Researcher: The target is a DUF1540 domain-containing protein.

Target sequence: MSKINCSVDNCSHNNKGICYANRIDIQGNKATSIEHTACASFLDNSVYSTLTNNTNDNGACSCLCCKVRTCNYNENNLCTLESIKVSPDNKKPNIYSETSCSSFEYK

Starting minibinder: SKKAFKAKIKKVQKYVAKQAKEIAKKSGKNLDDELEKQMAKIQDKLSKAKSYKELAEHATNLILEQFDIVDKKQ

Computed backbone of the complex, before any changes:
Amino acid sequence: MSKINCSVDNCSHNNKGICYANRIDIQGNKATSIEHTACASFLDNSVYSTLTNNTNDNGACSCLCCKVRTCNYNENNLCTLESIKVSPDNKKPNIYSETSCSSFEYK
Amino acid sequence: SKKAFKAKIKKVQKYVAKQAKEIAKKSGKNLDDELEKQMAKIQDKLSKAKSYKELAEHATNLILEQFDIVDKKQ
Repeated sequence: MSKINCSVDNCSHNNKGICYANRIDIQGNKATSIEHTACASFLDNSVYSTLTNNTNDNGACSCLCCKVRTCNYNENNLCTLESIKVSPDNKKPNIYSETSCSSFEYK
Repeated sequence: SKKAFKAKIKKVQKYVAKQAKEIAKKSGKNLDDELEKQMAKIQDKLSKAKSYKELAEHATNLILEQFDIVDKKQ
């Protein structure tokens, strides 16, 4: 499905800008701006420290569920973009709501 | 070491509990009973993790479950 590029450097799933989670969910059903979206799969690396969440045995994450129905690219919880970018809302997010899908476009 | 791993479990339990509470709070719904059940599940399931990988998998799944709990509440 969509390729996931991620600039949230302190997420345990992030390895050199690529997400290795088994699946990510983008939350923000009524979002009207990028900041209203969030990556629900965010894991703060400072808590998990030495964990690299390479739970996806087949490499980079390719499983995306998008709950942001207000996004121009959302069709039935699937993203129509070939790739998306997940970005931090601030320089060091501590919780999922401080991350965003920066590919979001309001309908 | 096993001692370091058990200490990590406690840190992750605290972190996941904090996230579940925030998800419930942001929903604006009365989820006191559901959250209490989820807190117990977080404690139990994370304490049974046998590796750092398993701990991360359980933590991710428990957080995603909290979003599902919020969505199901009427």

Modeller: All structures and binding effects here are model predictions, not experimental findings.

Researcher: Does making E22W and E57H together in the starting binder help or hurt?

Modeller: It hurts predicted binding. The binder's Glu22, in helix 1, rests against target Ile95, and its Glu57, in helix 3, against target Thr55. With rings in place of both flexible acids, no reliable bound arrangement emerges, and neither replacement can be blamed alone. The starting binder remains the template, meaning the best design so far, on which each new one is built.

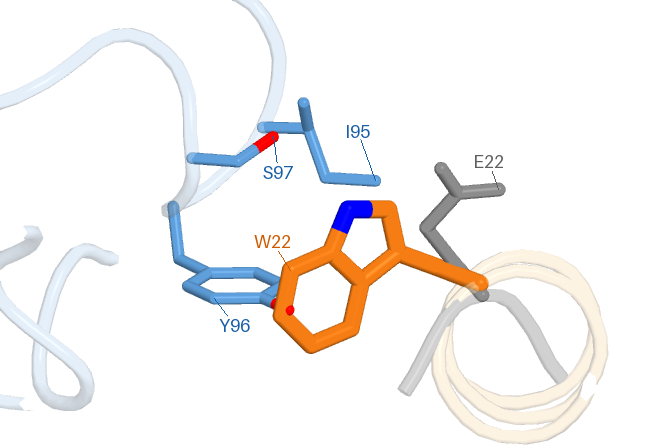
E22W overlaid on the earlier pose near target Ile95, Tyr96 and Ser97, with the old side chain gray, the new one orange and target residues blue. Throughout, dashed lines are the polar contacts of just the one model drawn; some don't hold up in repeat predictions, and the text doesn't count them.

Researcher: Tell me plainly whether T60V with F67N helps or harms binding.

Modeller: It harms it, by prediction. In the binder's helix 3, Thr60 only grazes the target, whereas Phe67 nestles against target Gln27, Ala40 and Tyr96. The new design cannot be placed with confidence. Trading that ring for a small polar amide is the likelier cause, though the replacements aren't separated. Neither is kept.

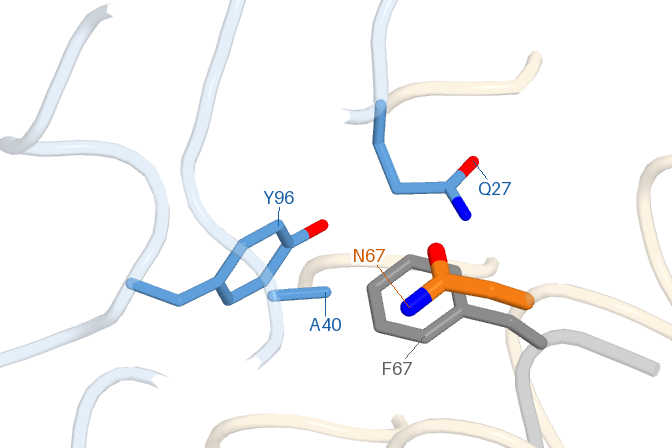
F67N beside target Gln27, Ala40 and Tyr96.

Researcher: Weaker or stronger: the binder with K26E?

Modeller: Neither, as modelled. Lys26 in helix 1 lies against target Ser97, while the glutamate just brushes target Tyr96. Elsewhere, binder Thr60 gains a hydrogen bond to target His13, and binder Glu57 leaves target Thr55. Charge seems to matter little at position 26, and the template stays.

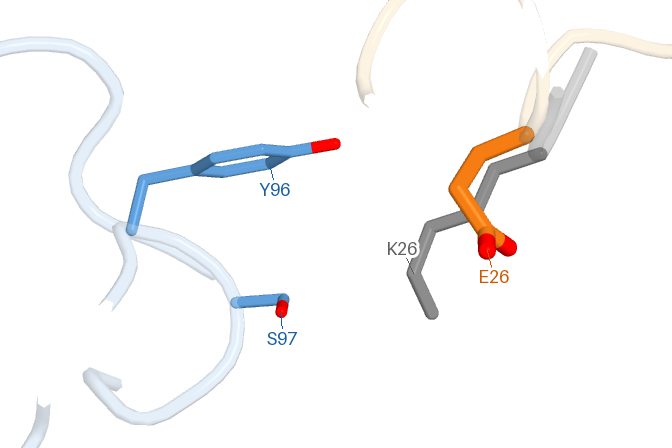
K26E with target Tyr96 and Ser97.

Researcher: Assume L64K is introduced. Is binding predicted to drop?

Modeller: No, it's predicted to stay level. Leu64 in helix 3 contacts target Asp25 and Ala40; lysine instead brings a positive charge near the target's positive Arg23. New helix 1 contacts with target Ile95, Tyr96 and Ser97 may offset that repulsion. The template keeps leucine.

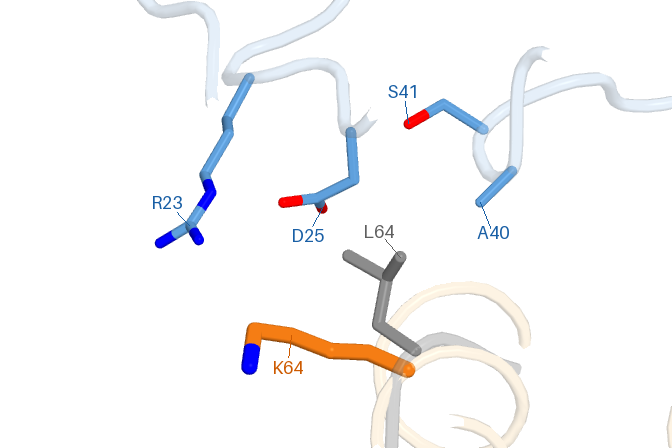
L64K among target Arg23, Asp25, Ala40 and Ser41.

Researcher: Explain how I63R with L64Y changes binding.

Modeller: It boosts predicted binding. In helix 3, Ile63 hardly reaches the target, but arginine hydrogen-bonds to target His13 and leans on Ser41. Binder Tyr64 keeps leucine's contact with target Asp25 and adds hydrogen bonds to the target's Ser41 and Arg23 backbone. Longer side chains with polar ends appear to suit this polar patch, though neither earns the credit alone. This design becomes the template.

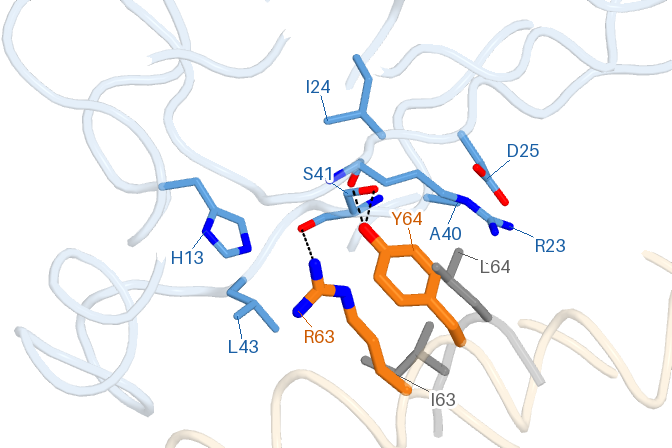
I63R and L64Y with target residues including His13, Arg23, Asp25 and Ser41.

Researcher: Determine whether binding rises after R63M.

Modeller: No, computed binding stays flat. Methionine gives up arginine's contacts with target His13 and Ser41 and settles against target Tyr96. So the positive charge looks dispensable, perhaps because a long nonpolar chain finds packing of its own. The template retains Arg63.

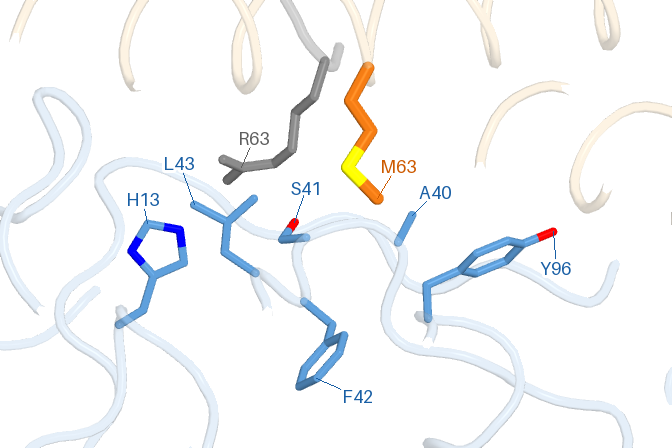
R63M near target His13, Ser41 and Tyr96.

Researcher: Does K8M with K18Q help or hurt?

Modeller: It hurts badly in the prediction. In helix 1, Lys8 hydrogen-bonds to the backbone of target Val47, and Lys18 lies along target Ile95. After the replacements there is no dependable pose. Methionine cannot donate that bond and glutamine has less hydrocarbon to pack, so either could contribute. Both lysines stay.

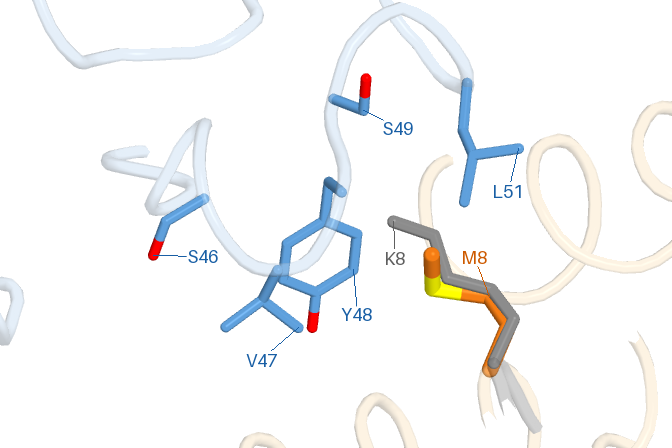
K8M overlaid on the earlier pose, near target Ser46, Val47 and Tyr48.

Researcher: Tell me plainly whether Q19N helps or harms binding.

Modeller: It's predicted to help. Gln19 in helix 1 only skims target Phe42 and Ile95. Asparagine, one carbon shorter, fits against target Ile95 and hydrogen-bonds to the backbone of target Tyr96, suggesting a better-placed amide. The gain comes despite binder Arg63 losing its packing with target Ser41, and binder Tyr64 its bond to target Arg23. Asn19 joins the template.

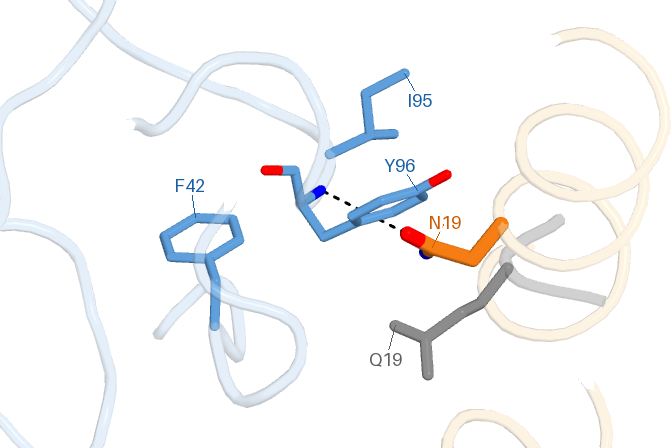
Q19N beside target Phe42, Ile95 and Tyr96.

Researcher: Weaker or stronger: the binder with E22G?

Modeller: Much weaker, as predicted. In the template, Glu22 stretches across target Ile95, Tyr96 and Ser97 and hydrogen-bonds to that serine. With glycine, the binder's placement becomes uncertain. Glycine has no side chain to make those contacts, and it may also loosen helix 1. Glu22 stays.

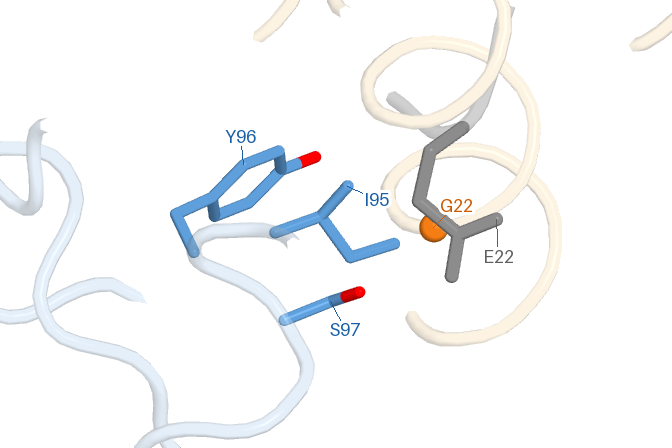
E22G with target Ile95, Tyr96 and Ser97.

Researcher: Assume Y52W and D68T are introduced. Is binding predicted to drop?

Modeller: Yes, it's predicted to drop sharply. In helix 3, Tyr52 sits against target Ser49, whereas the bulkier tryptophan merely grazes target Thr50. Binder Asp68 forms a salt bridge with target Lys67, while neutral threonine finds no lasting partner. Binder Asn19 and Arg63 also lose hydrogen bonds to the backbone of target Tyr96 and Phe42, and new contacts with target Ser41 and Leu51 apparently don't compensate. Either replacement could be responsible, and neither is carried forward.

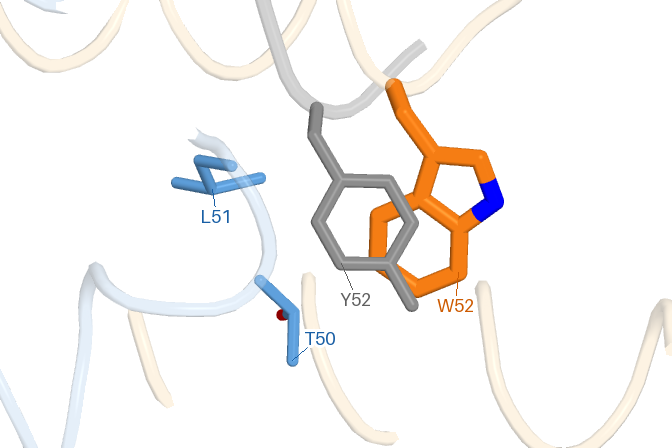
Y52W near target Thr50 and Leu51, with the old binder overlaid on the new pose.

Researcher: Explain briefly how V16L changes binding.

Modeller: It severely erodes modelled binding. At this helix 1 position both side chains make only glancing contact with target Tyr48, so local contacts don't explain it. The larger leucine may shift how the helices sit: the bonds to the target's Tyr96 and Phe42 backbone disappear, and binder Tyr64 leaves target Asp25. The template keeps Val16.

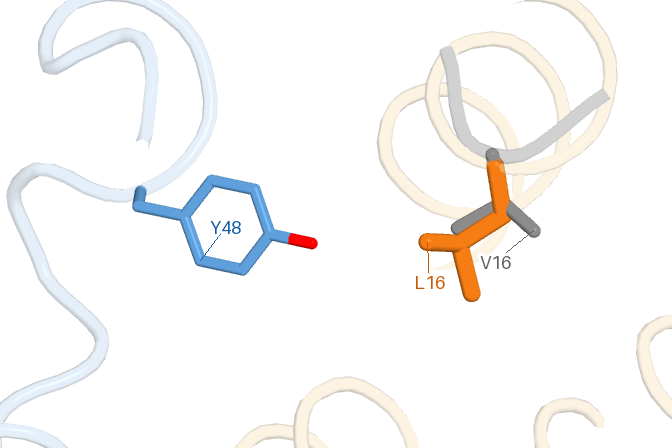
V16L next to target Tyr48.

Researcher: Determine whether binding rises after F67L.

Modeller: No, it's expected to stay flat. Leucine preserves the ring's contacts with target Gln27 and Tyr96, though not Ala40, so a smaller hydrophobic group seems sufficient. Binder Asn19 loses its hold on target Ile95 and Tyr96, perhaps balanced by added packing from binder Arg63 and a hydrogen bond from binder Asp71 to target Asn29. Phe67 stays.

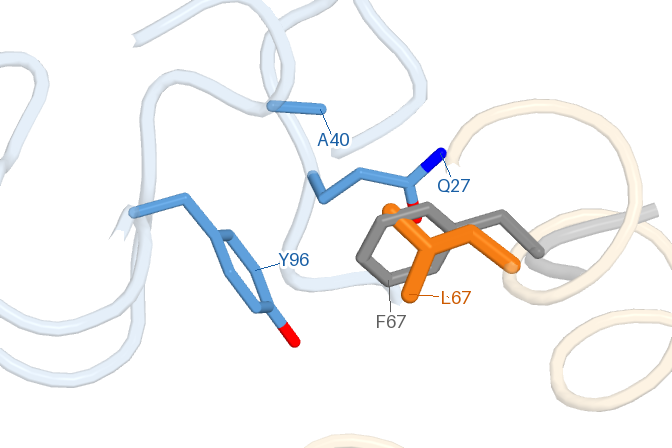
F67L among target Gln27, Ala40 and Tyr96.

Researcher: Does F67Y help or hurt?

Modeller: It greatly hurts predicted binding. Tyrosine adds only a hydroxyl to the ring that meets target Gln27, Ala40 and Tyr96, yet no trustworthy pose results. Since leucine is tolerated and the design containing asparagine suffers, this site probably disfavors polar groups, and it may lack room for the hydroxyl. The template is unchanged.

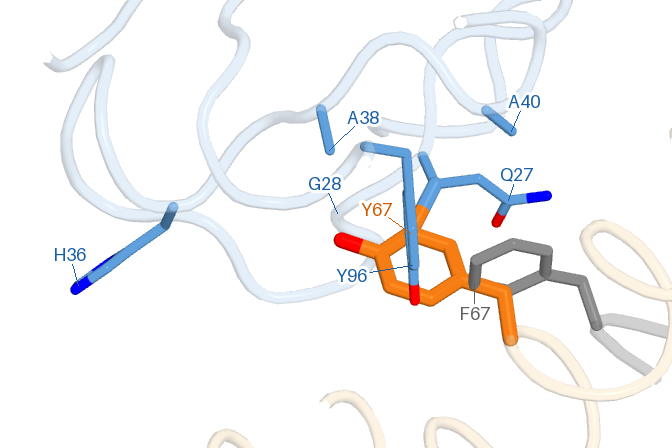
F67Y with target Gln27, Gly28, His36, Ala38, Ala40 and Tyr96.

Researcher: Tell me plainly whether Y15N helps or harms binding.

Modeller: It helps, according to the prediction. In the template's helix 1, Tyr15 rests on target Val47. Asparagine keeps that contact and both packs against and hydrogen-bonds to target Tyr48, while binder Arg63 gains packing with target Ala40. A compact amide may fit here more closely than a large ring. This design becomes the template.

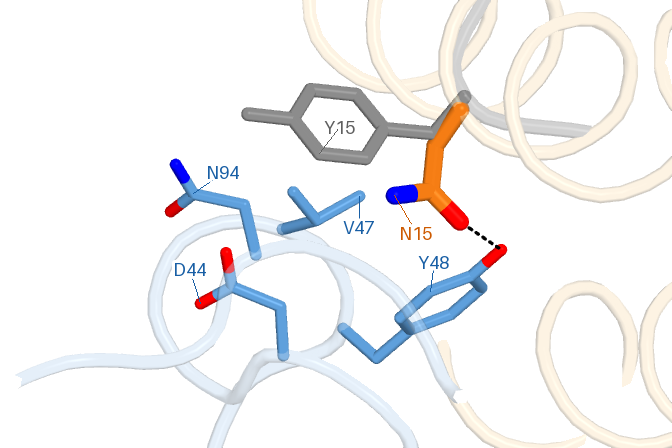
Y15N near target Asp44, Val47, Tyr48 and Asn94.

Researcher: Weaker or stronger: the binder with K11L?

Modeller: Neither, as computed. Lys11 in helix 1 touches target Val47 and hydrogen-bonds to the backbone of target Ser46. Leucine keeps only the Val47 contact, suggesting the bond adds little. The template keeps lysine.

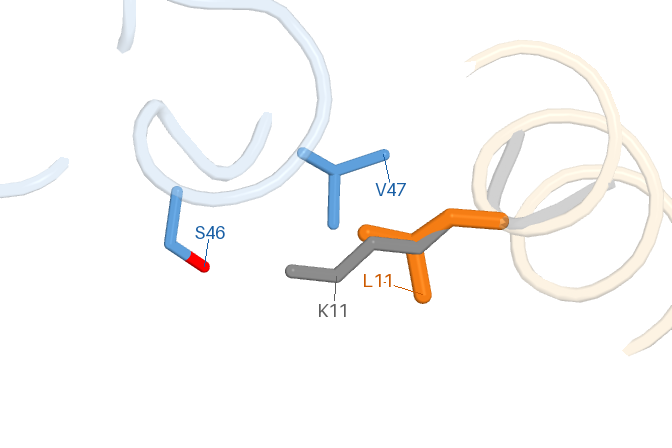
K11L beside target Ser46 and Val47.

Researcher: Assume K11N is introduced. Is binding predicted to drop?

Modeller: No, it's predicted to hold level. The shorter asparagine scarcely reaches target Ser46 and Val47, and binder Gln74 loses a hydrogen bond to target Asn29. Even Lys11's packing therefore seems dispensable. The template stays as it is.

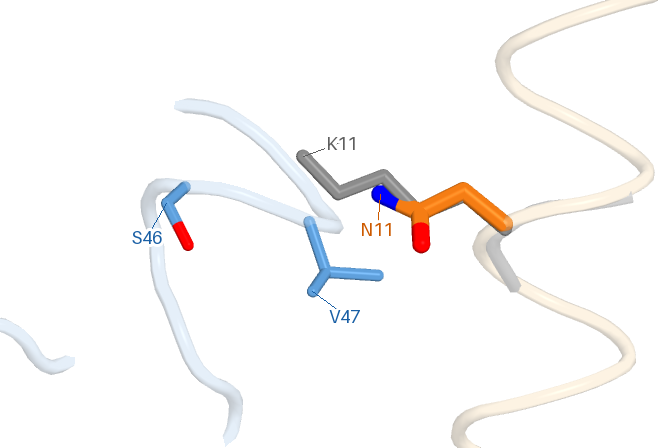
K11N beside target Ser46 and Val47.

Researcher: Which design is best overall?

Modeller: The one carrying Y15N, Q19N, I63R and L64Y. Its predicted binding is far better than the starting binder's, and its interface is modelled with confidence.

Final sequence: SKKAFKAKIKKVQKNVAKNAKEIAKKSGKNLDDELEKQMAKIQDKLSKAKSYKELAEHATNLRYEQFDIVDKKQ

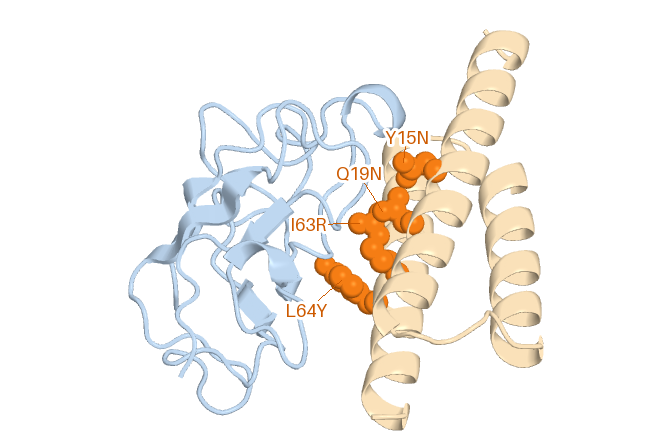
The whole final complex, with the target pale blue, the binder pale orange and side chains that differ from the start as orange spheres.

Researcher: What does this target want from a binder?

Modeller: On binder helix 1, the predictions favor short amides at 15 and 19, bonding to target Tyr48 and the Tyr96 backbone, and glutamate at 22 spanning target Ile95 to Ser97. On helix 3, they favor a long side chain at 63, arginine or methionine, alongside tyrosine at 64 for target Asp25 and Ser41. Position 67 suits nonpolar phenylalanine or leucine. Binder positions 11 and 26 tolerate the replacements tried.

The predictions argue against glycine at 22, tyrosine at 67 and leucine at 16, even though that last position hardly meets the target. They also favor keeping the binder's Lys8, Lys18, Tyr52 and salt-bridging Asp68, although that evidence comes only from paired replacements.